The starting design is an antibody Fv directed at an HTH psq-type domain-containing protein from the crab Portunus trituberculatus. Its heavy chain (HC) and light chain (LC) sit on either side of a short, glycine-rich loop in the target, and each reaches onto the neighbouring helices. Plausible as they may look, the structures and binding effects described here are all computed, and none has been measured.

Target sequence: MAPKRPTPSTPSAAKKRKVLSLAQKMEVIESVEGGVGWTEAAKKFGLHEASVRTIYKARDKIRQSVH

Starting design: VH: QVQLVQSGAEVKKPGASVKVSCKASGYNFLYSTINWVRQAPGQGLEWMGNILLSSGMTNYNEKFKNRVTMTRDTSTSTVYMELSSLRSEDTAVYYCARLRRDITDYWGQGTLVTVSS VL: DIVMTQSPDSLAVSLGERATINCKSSQSLYRFVDDKNLLTWYQQKPGQPPKLLIYWASNRASGVPDRFSGSGSGTDFTLTISSLQAEDVAVYYCQNLLRNPFTFGGGTKVEIK

Folding the sequences together gives this model.
């Protein structure tokens, strides 16, 4: 019975689901800039409110990375 | 060098629809929001809604929710606002404006829409 | 909806004198995550689109003369023209940019006395 390969490579794929792409982060930023509240944005993107606030706080850095 | 250029003036009958375009140039269109604002003759500014250009998500002022549609064409860097079931009180100048980083820094030249019988 | 109330509706000021325009919001425009007040001021002259003057309550836009200043926080905001010039005759609007609907104040017409 072959040992199961350590799940770090599998958790890396699962962490991608928790780690948003730059484009996805830009969508969060634009939603808030468009006037959507924290709770509504969190629900829309399947995020905790704290994550929405963190993404928004970093918006200048994220925007620079896209350019 | 940022420009928002709107389509020309329109004259419409009550009950018709109008579709105003706003073509963006001089910046990365995809990562901004376009606000639509109107101004009836001699009146103040009224926010109609916006469209988030990365997702196409829209937010409409409840006053217009059943009559307004905002869309984008990313291949031509153009935003559209369509207002249906026009009434005489919809006579106004319609503006598009770029919202970026919580700043409305660039405005289109405005499009006069006249609704008369 | 956030209601924006400007006062006065119109204002006549002698050349070189101070003009003061007030804007009050029905809810706070303060955003604590980045310590900003999302209140915007515009100047509009006849036949022209609005021109951005002040963003984030107190930041002067590029190319706007330093006689224009914005102040205030939360629900109470002020646009000041420290020394009115002939070219400042216009209608001035405040706008909420915190939450949609992004409502405007009713405008303040500034004239030369």
């Amino acid at each position: 019975m072959a040992p199961k390969r350590p799940t770090p490579s599998t958790p890396s794929a699962a962490k991608k689901r928790k780690v948003l792409s730059l484009a996805q982060k830009m969508e969060v930023i634009e939603s808030v800039e468009g006037g959507v509240g924290w709770t509504e944005a969190a629900k829309k993107f399947g995020l905790h409110e704290a994550s929405v606030r963190t993404i928004y706080k970093a918006r200048d850095k994220i925007r620079q990375s896209v350019h | 060098q940022v420009q928002l250029v709107q389509s020309g003036a329109e004259v419409k009958k009550p009950g018709a629809s109008v579709k105003v375009s706003c073509k963006a140039s001089g910046y990365n269109f995809l990562y901004s929001t376009i606000n639509w604002v109107r101004q009836a003759p001699g009146q103040g500014l009224e926010w109609m809604g916006n469209i988030l250009l990365s997702s196409g998500m829209t937010n409409y002022n409840e006053k217009f929710k059943n009559r307004v549609t905002m869309t984008r064409d990313t291949s031509t860097s153009t935003v559209y606002m369509e207002l249906s079931s026009l009434r005489s009180e919809d006579t106004a100048v319609y503006y598009c404006a770029r919202l970026r980083r919580d700043i409305t820094d660039y405005w289109g030249q405005g499009t006069l829409v006249t609704v008369s019988s | 909806d956030i209601v924006m109330t400007q006062s006065p509706d119109s204002l006549a000021v002698s050349l070189g004198e101070r003009a003061t325009i007030n804007c009050k919001s029905s809810q706070s425009l303060y955003r604590f995550v980045d310590d900003k007040n999302l209140l915007t001021w515009y100047q509009q002259k006849p036949g022209q689109p609005p021109k951005l003057l002040i963003y984030w309550a107190s930041n002067r836009a590029s190319g706007v003369p330093d006689r224009f200043s914005g102040s205030g926080s939360g629900t109470d905001f002020t646009l000041t023209i420290s020394s009115l010039q002939a070219e400042d005759v216009a209608v001035y609007y405040c706008q909420n940019l915190l939450r949609n609907p992004f409502t405007f104040g009713g405008g303040t017409k500034v004239e030369i006395k």

Numbering runs sequentially along each chain, without an antibody numbering scheme. Binder residues carry the prefix HC or LC, and unprefixed residues belong to the target.

The HC CDR-H2 loop lies against the helix bearing E27, E30 and S31, with HC L52 packing on its surface and HC S54 hydrogen bonding to E30. CDR-L3 covers the glycines G34, G35 and G37, while CDR-L1 meets W38, Y56 and R59. Between them, CDR-H3 faces a mixture of charges at E33, R59, D60 and R63. This Fv is the initial working design. Each variant is made from the working design and compared with it, and only an improvement replaces it.

The mutation HC M57H, in CDR-H2, leaves predicted affinity essentially unchanged. Methionine packs against K44, whereas the shorter, more polar histidine only grazes it. That packing therefore seems to contribute little. With nothing gained, the working design keeps its methionine.

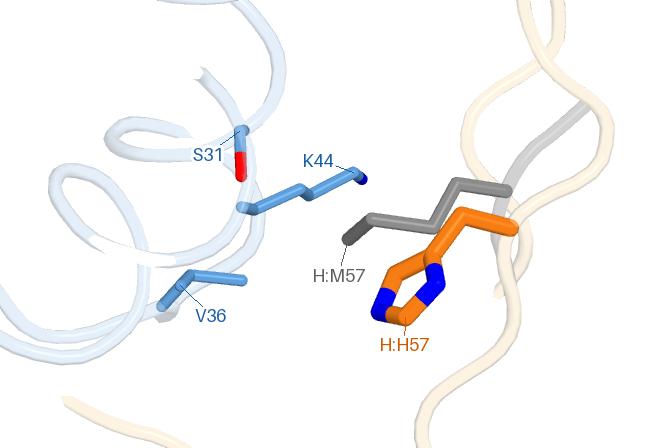
HC M57H near S31, V36 and K44, with the old side chain in gray, the new one in orange and target residues in blue. Throughout, dashed lines are the polar contacts of just the one model drawn; some don't hold up in repeat predictions, and the text doesn't count them.

Combining HC L30F in CDR-H1 with HC R101S in CDR-H3 is expected to reduce affinity. HC position 30 skims E30 as either leucine or phenylalanine. HC R101 has a mixed role: it forms a salt bridge with D60 and a backbone hydrogen bond to E33, but also brings its positive charge near R63. Serine removes the repulsion and hydrogen bonds to R63, while giving up the links to D60 and E33. The trade may be a poor one, although the effects of the two mutations cannot be separated.

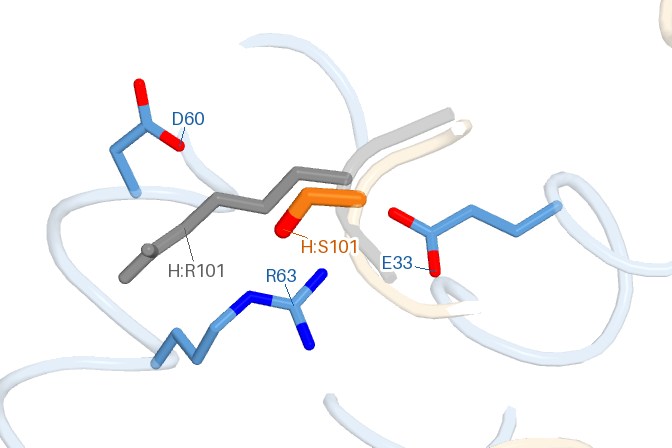
HC R101S with target residues E33, D60 and R63.

When HC R101Q is paired with LC V33L in CDR-L1, the modelled interface deteriorates. Glutamine keeps the backbone bond to E33 and packs on R63, but offers D60 a neutral hydrogen bond in place of a salt bridge. The larger leucine stays on W38 and R53 and exchanges K57 for V52 and Y56. In CDR-L3, meanwhile, LC R99 leaves G37 and LC N100 loses a hydrogen bond to G35. Local gains may thus come at the expense of the fit around the glycine loop.

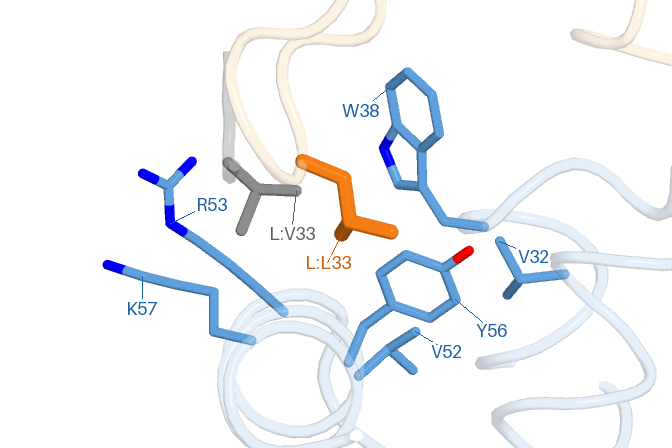
LC V33L among V32, W38, V52, R53, Y56 and K57.

HC L53F in CDR-H2, together with HC R101I, lowers predicted affinity. Neither new side chain makes a lasting contact, and isoleucine has no polar group to offer D60. The binder shifts on the target, losing the hydrogen bonds from HC S54 to E30 and from HC D102 to Y56. Added hydrophobicity appears to be of little use when it finds no surface to cover, and the starting design remains the working design.

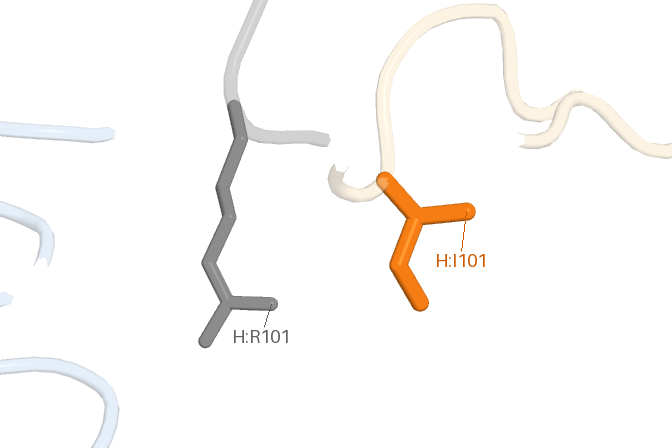
HC R101I, with the old binder laid onto the new pose and no target residue near enough to be drawn.

With LC L38F in CDR-L1 and LC L98F in CDR-L3, the modelled interface improves. Neither ring makes much direct contact: LC F38 brushes Y56, and LC F98 brushes G35 as the leucine did. The clearer changes are in their neighbours. LC V33 and LC D34 now pack on Y56, LC D34 takes over from HC D102 in hydrogen bonding to it, and LC R31 no longer lies close to the like-charged R59. HC R101 does lose its backbone bond to E33.

One interpretation is that the larger side chains brace the LC loops in a shape that fits Y56 better, though neither can be credited alone. Both mutations enter the working design.

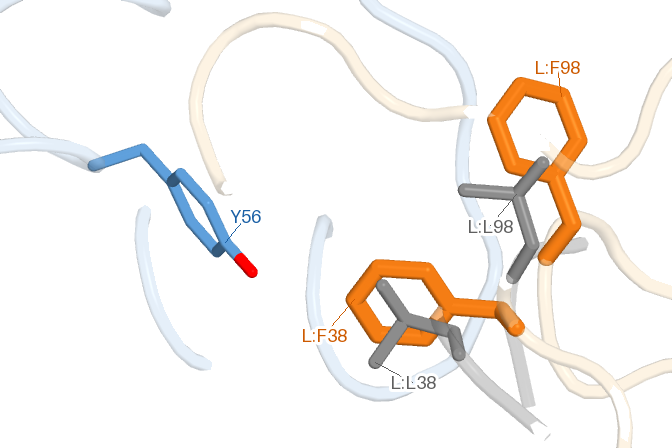
LC L98F and LC L38F with target residue Y56.

Introducing HC T104P in CDR-H3 is expected to reduce affinity. Neither residue has a stable contact with the target, yet HC S54, in another loop, loses its backbone hydrogen bond to E30. Proline restricts the backbone and removes an amide hydrogen, so a change in loop shape is conceivable, but the contacts do not establish the cause. Threonine stays.

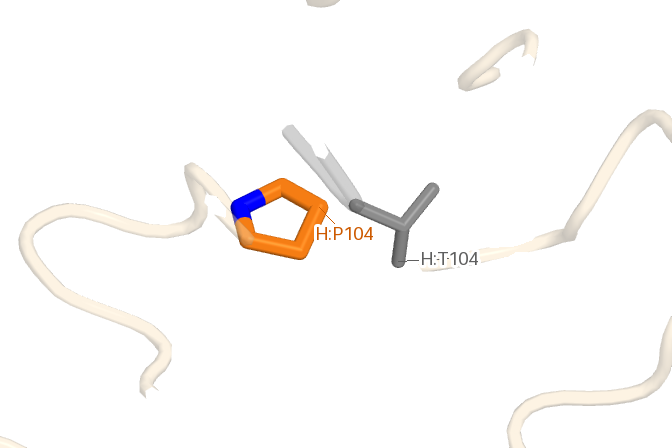
HC T104P, with no target residue close enough to be shown.

For HC S55N in CDR-H2 plus LC F102Q in CDR-L3, predicted affinity falls sharply. In the working design, HC S55 hydrogen bonds to E30 through both its backbone and its hydroxyl. Asparagine bonds to E27 instead, and HC S54 also loses its backbone bond to E30. On the LC, glutamine bonds to the backbone of G34 but gives up the packing of phenylalanine on G34 and G35. Glycines leave the backbone exposed, allowing a flat ring to lie close against it. The new hydrogen bonds seem to be poor compensation for disturbing both sites.

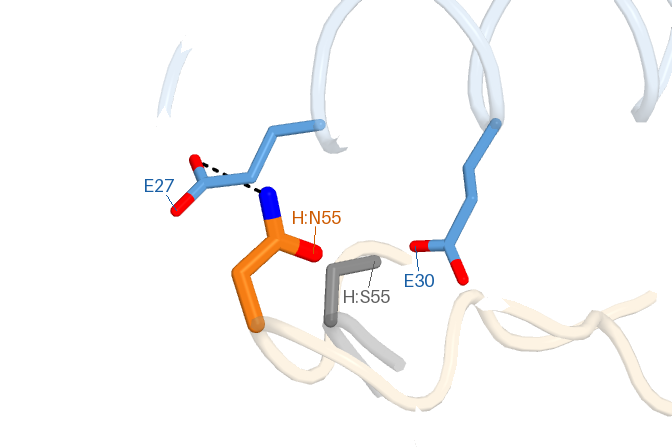
HC S55N beside E27 and E30.

The modelled interface deteriorates severely with HC L99F in CDR-H3 and LC D34E in CDR-L1. No reliable pose emerges, so only the former contacts can guide an explanation. HC L99 scarcely reaches E33, while LC D34 packs on and hydrogen bonds to Y56 and forms a salt bridge with R59. Glutamate preserves the charge, but its extra methylene may misplace the carboxylate. Crowding by the new phenylalanine is also possible.

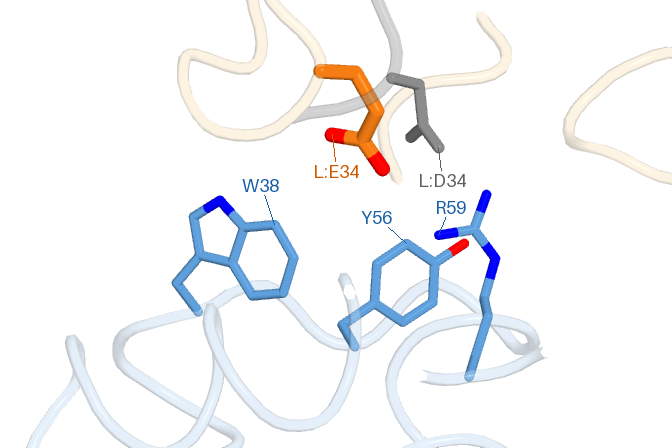
LC D34E with W38, Y56 and R59.

On its own, LC F98T is expected to reduce affinity greatly. The phenylalanine has only a glancing contact with G35, yet with threonine the complex can no longer be modelled with confidence. So large an effect from so small a contact suggests a structural role, in which a bulky hydrophobic side chain supports CDR-L3 and a small polar one cannot. The working design retains LC F98.

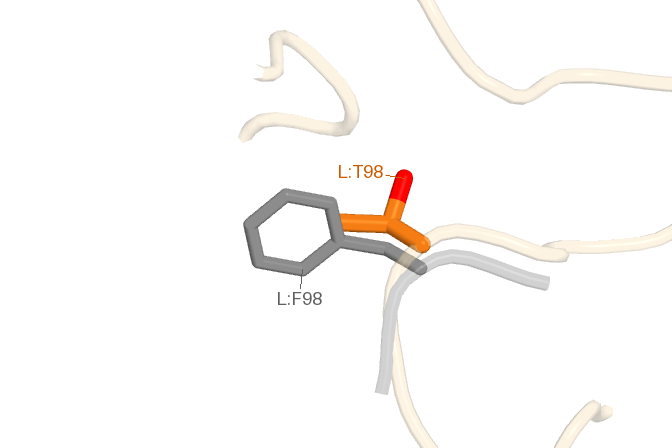
LC F98T, with no target residue within drawing range.

Making HC L52E in CDR-H2 alongside LC D34S has little net effect on predicted affinity. The binder, however, adopts a different pose. HC position 52 moves from E30 to G37, and LC position 34 abandons Y56 and R59 to hydrogen bond with E27. Placing an acid beside E30 and removing the partner of R59 could each disfavor the old arrangement. The result therefore does not show that the original interface tolerates these mutations, and neither is kept.

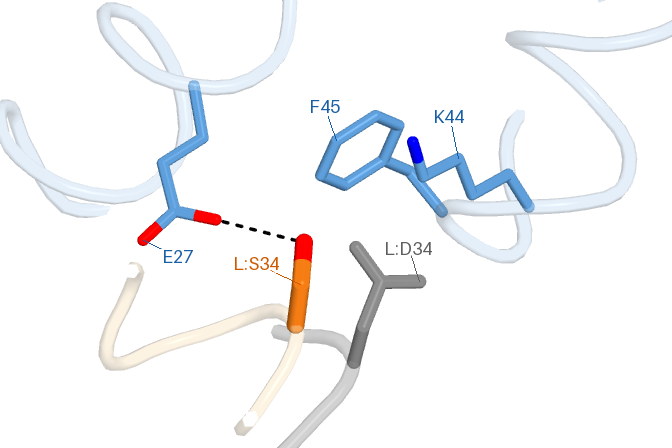
LC D34S near E27, K44 and F45, with the old binder laid onto the new pose.

The single mutation LC F102H causes a large drop in predicted affinity. The packing of phenylalanine on G34 and G35 gives way to a complex with no dependable pose. Histidine is also flat and aromatic, but it is smaller and more polar. Taken with the glutamine variant, this suggests that the glycine surface calls for a broad, nonpolar face.

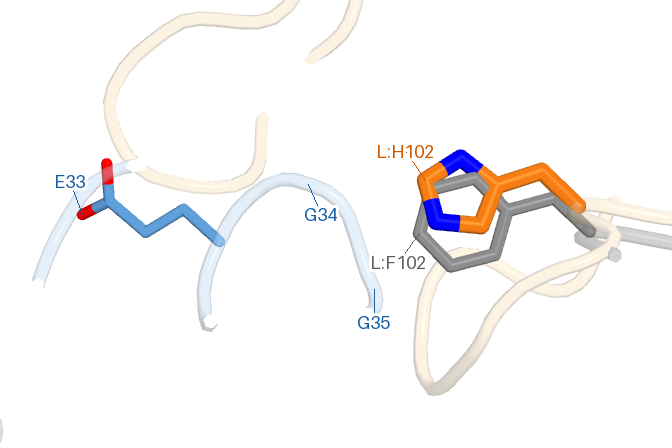
LC F102H next to E33, G34 and G35.

HC N28T in CDR-H1 and LC N100L in CDR-L3 are together expected to enhance affinity. HC position 28 has no persistent contact with the target on either side of this change. LC N100 packs on G35 and hydrogen bonds to its backbone, whereas leucine keeps only the packing. Elsewhere, HC R101 recovers its backbone bond to E33, and HC S55 stops packing on E27.

A nonpolar side chain may suit G35 because it costs less to remove from water than an amide, but a contribution from HC T28 cannot be excluded. Both mutations are carried into the working design.

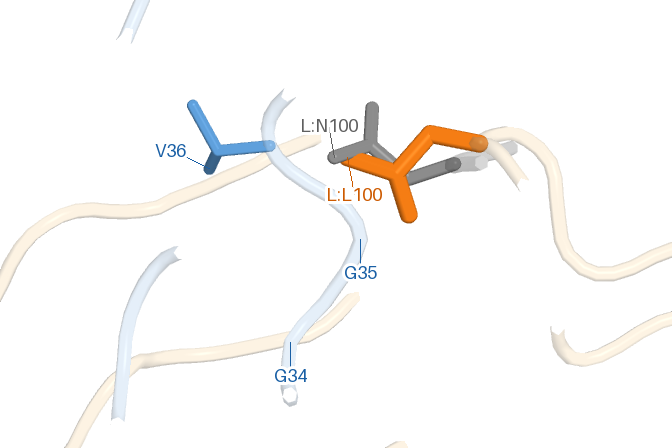
LC N100L against G34, G35 and V36.

Under HC L52F and LC F38N, the modelled interface deteriorates. The new HC phenylalanine extends the packing on E30 and S31 to G34 and V36, and LC L100 gains a backbone bond to G35. Asparagine, however, loses the light touch on Y56. LC D34 no longer hydrogen bonds to that tyrosine, HC D102 loses its salt bridge with R59, and LC R31 again approaches the positive charge of R59. This fits the idea that LC F38 helps organize CDR-L1, although the HC mutation may share responsibility.

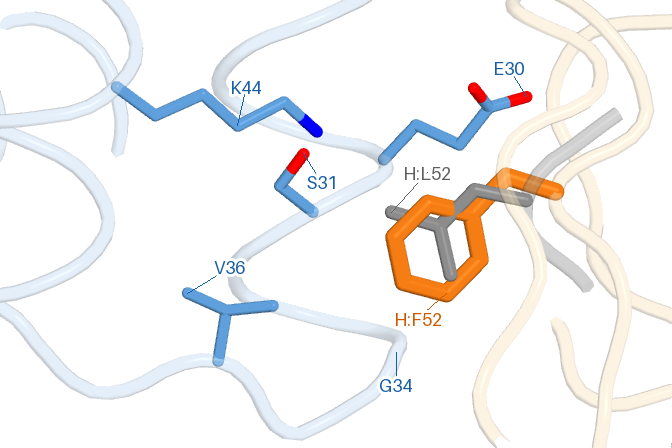
HC L52F with E30, S31, G34, V36 and K44.

Shortening a CDR-L3 side chain with LC L100V improves the modelled interface. Valine still packs on G35 and restores the backbone-to-backbone hydrogen bond that the working design lacks with leucine. The gain comes despite the loss of the HC D102 salt bridge with R59 and of LC R31 packing on Y56. A compact, beta-branched residue probably lets the backbones approach while keeping a nonpolar contact. Here the effect belongs to one mutation, and LC V100 joins the working design.

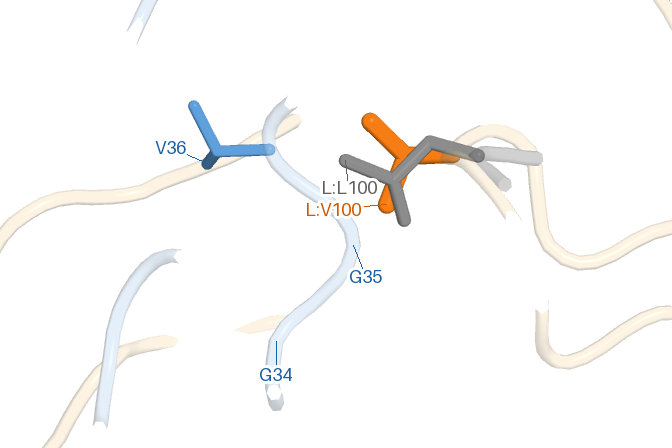
LC L100V against G34, G35 and V36.

The same substitution in CDR-H2, HC L52V, is expected to reduce affinity. Valine still packs on E30 and S31, but HC L53, HC S54 and HC S55 all lose their backbone hydrogen bonds to E30. Extra packing by HC Y31 and HC M57 and the return of the HC D102 salt bridge do not make up the difference. Leucine, which is retained, appears to hold the loop where its amide groups can cradle the carboxylate.

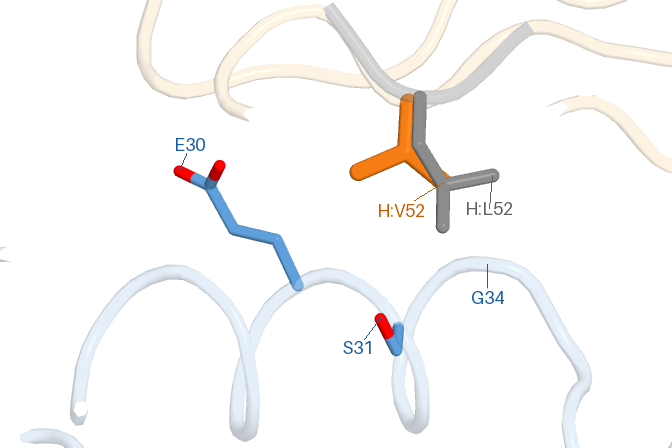
HC L52V beside E30, S31 and G34.

Predicted affinity declines with HC L99R and HC D102E, both in CDR-H3. Arginine turns a marginal contact with E33 into a hydrogen bond to its backbone. Glutamate packs on E33 and Y56 and hydrogen bonds to Y56, while remaining, like aspartate, close to the negative charge of E33. These added contacts do not explain the decline. One possibility is that burying longer charged side chains costs more than their interactions repay.

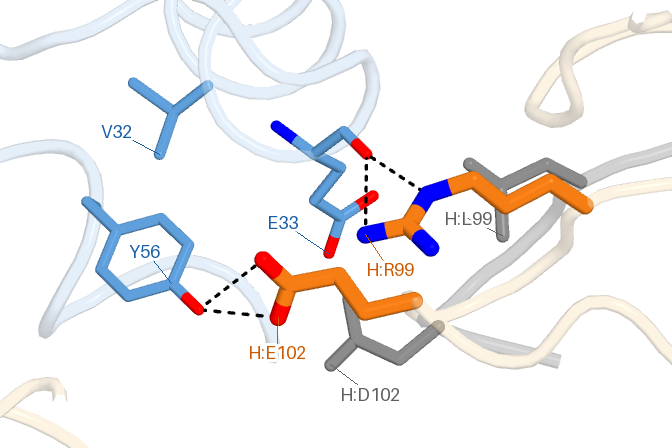
HC D102E and HC L99R with V32, E33 and Y56.

The CDR-L1 mutations LC R31I and LC D34W make the modelled interface much worse. In the working design, LC R31 packs on W38, both residues hydrogen bond to Y56, and LC D34 pairs with R59. The variant has no convincing pose from which to read new contacts. Isoleucine cannot hydrogen bond through its side chain and tryptophan cannot form a salt bridge, so this partly aromatic patch probably needs polar partners as well as packing.

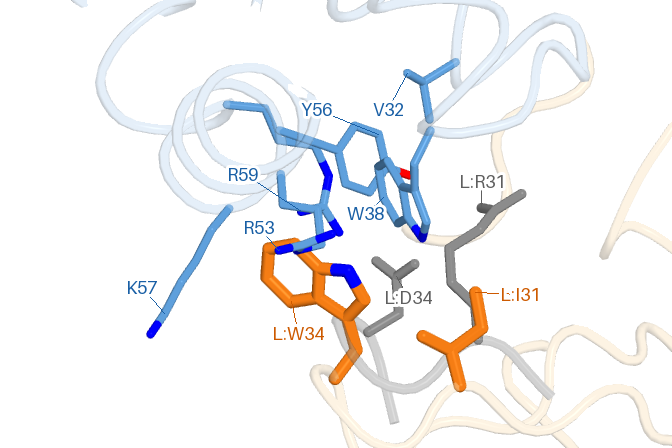
LC D34W and LC R31I among V32, W38, R53, Y56, K57 and R59.

LC R31A in CDR-L1, combined with LC R99K in CDR-L3, is expected to reduce affinity markedly. Alanine reaches neither W38 nor Y56. Lysine preserves the positive charge but loses the packing on G37 and only skims G35. HC R100 also moves near the like-charged R63 as HC R101 moves away. Arginine's length and flat guanidinium group may matter at either LC position, and both arginines stay.

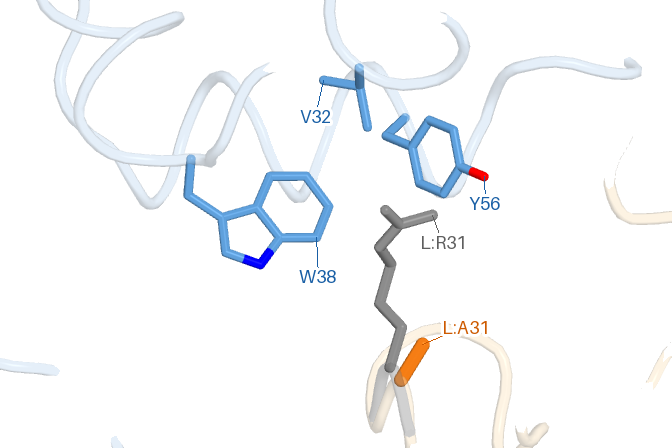
LC R31A with V32, W38 and Y56.

The best design overall is the working design carrying HC N28T, LC L38F, LC L98F and LC N100V, the last reached by way of leucine. Its interface is modelled with confidence, and its predicted affinity is far better than that of the starting design.

Final design: VH: QVQLVQSGAEVKKPGASVKVSCKASGYTFLYSTINWVRQAPGQGLEWMGNILLSSGMTNYNEKFKNRVTMTRDTSTSTVYMELSSLRSEDTAVYYCARLRRDITDYWGQGTLVTVSS VL: DIVMTQSPDSLAVSLGERATINCKSSQSLYRFVDDKNFLTWYQQKPGQPPKLLIYWASNRASGVPDRFSGSGSGTDFTLTISSLQAEDVAVYYCQNLFRVPFTFGGGTKVEIK

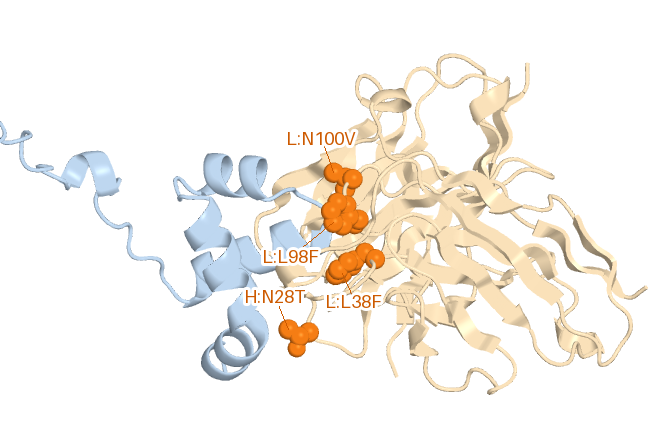
The whole final complex, with the target in pale blue, the binder in pale orange and side chains that differ from the start as orange spheres.

For this target, the predictions favor a binder that fits closely around the glycine loop and holds the helices on both sides. G34 and G35 suit a broad nonpolar ring at LC 102 and a compact hydrophobic residue at LC 100 that allows backbone pairing, with LC R99 lying on G37. E30 suits the backbone amides of HC 53 to 55 and the hydroxyls of HC S54 and HC S55, with leucine at HC 52. The patch of W38, Y56 and R59 suits mixed chemistry: arginine at LC 31, a small hydrophobic residue at LC 33 and aspartate at LC 34. Behind these contacts, the favored design has phenylalanines at LC 38 and LC 98, probably as loop supports.

The predictions argue against polar replacements at LC 98 and LC 102, valine at HC 52 and proline at HC 104. Variants that remove LC R31 or HC R101 also fare worse, though always alongside another mutation. Extra bulk or extra hydrogen bonds are not favored for their own sake, especially where they disturb the fit at E30, the glycine loop or Y56.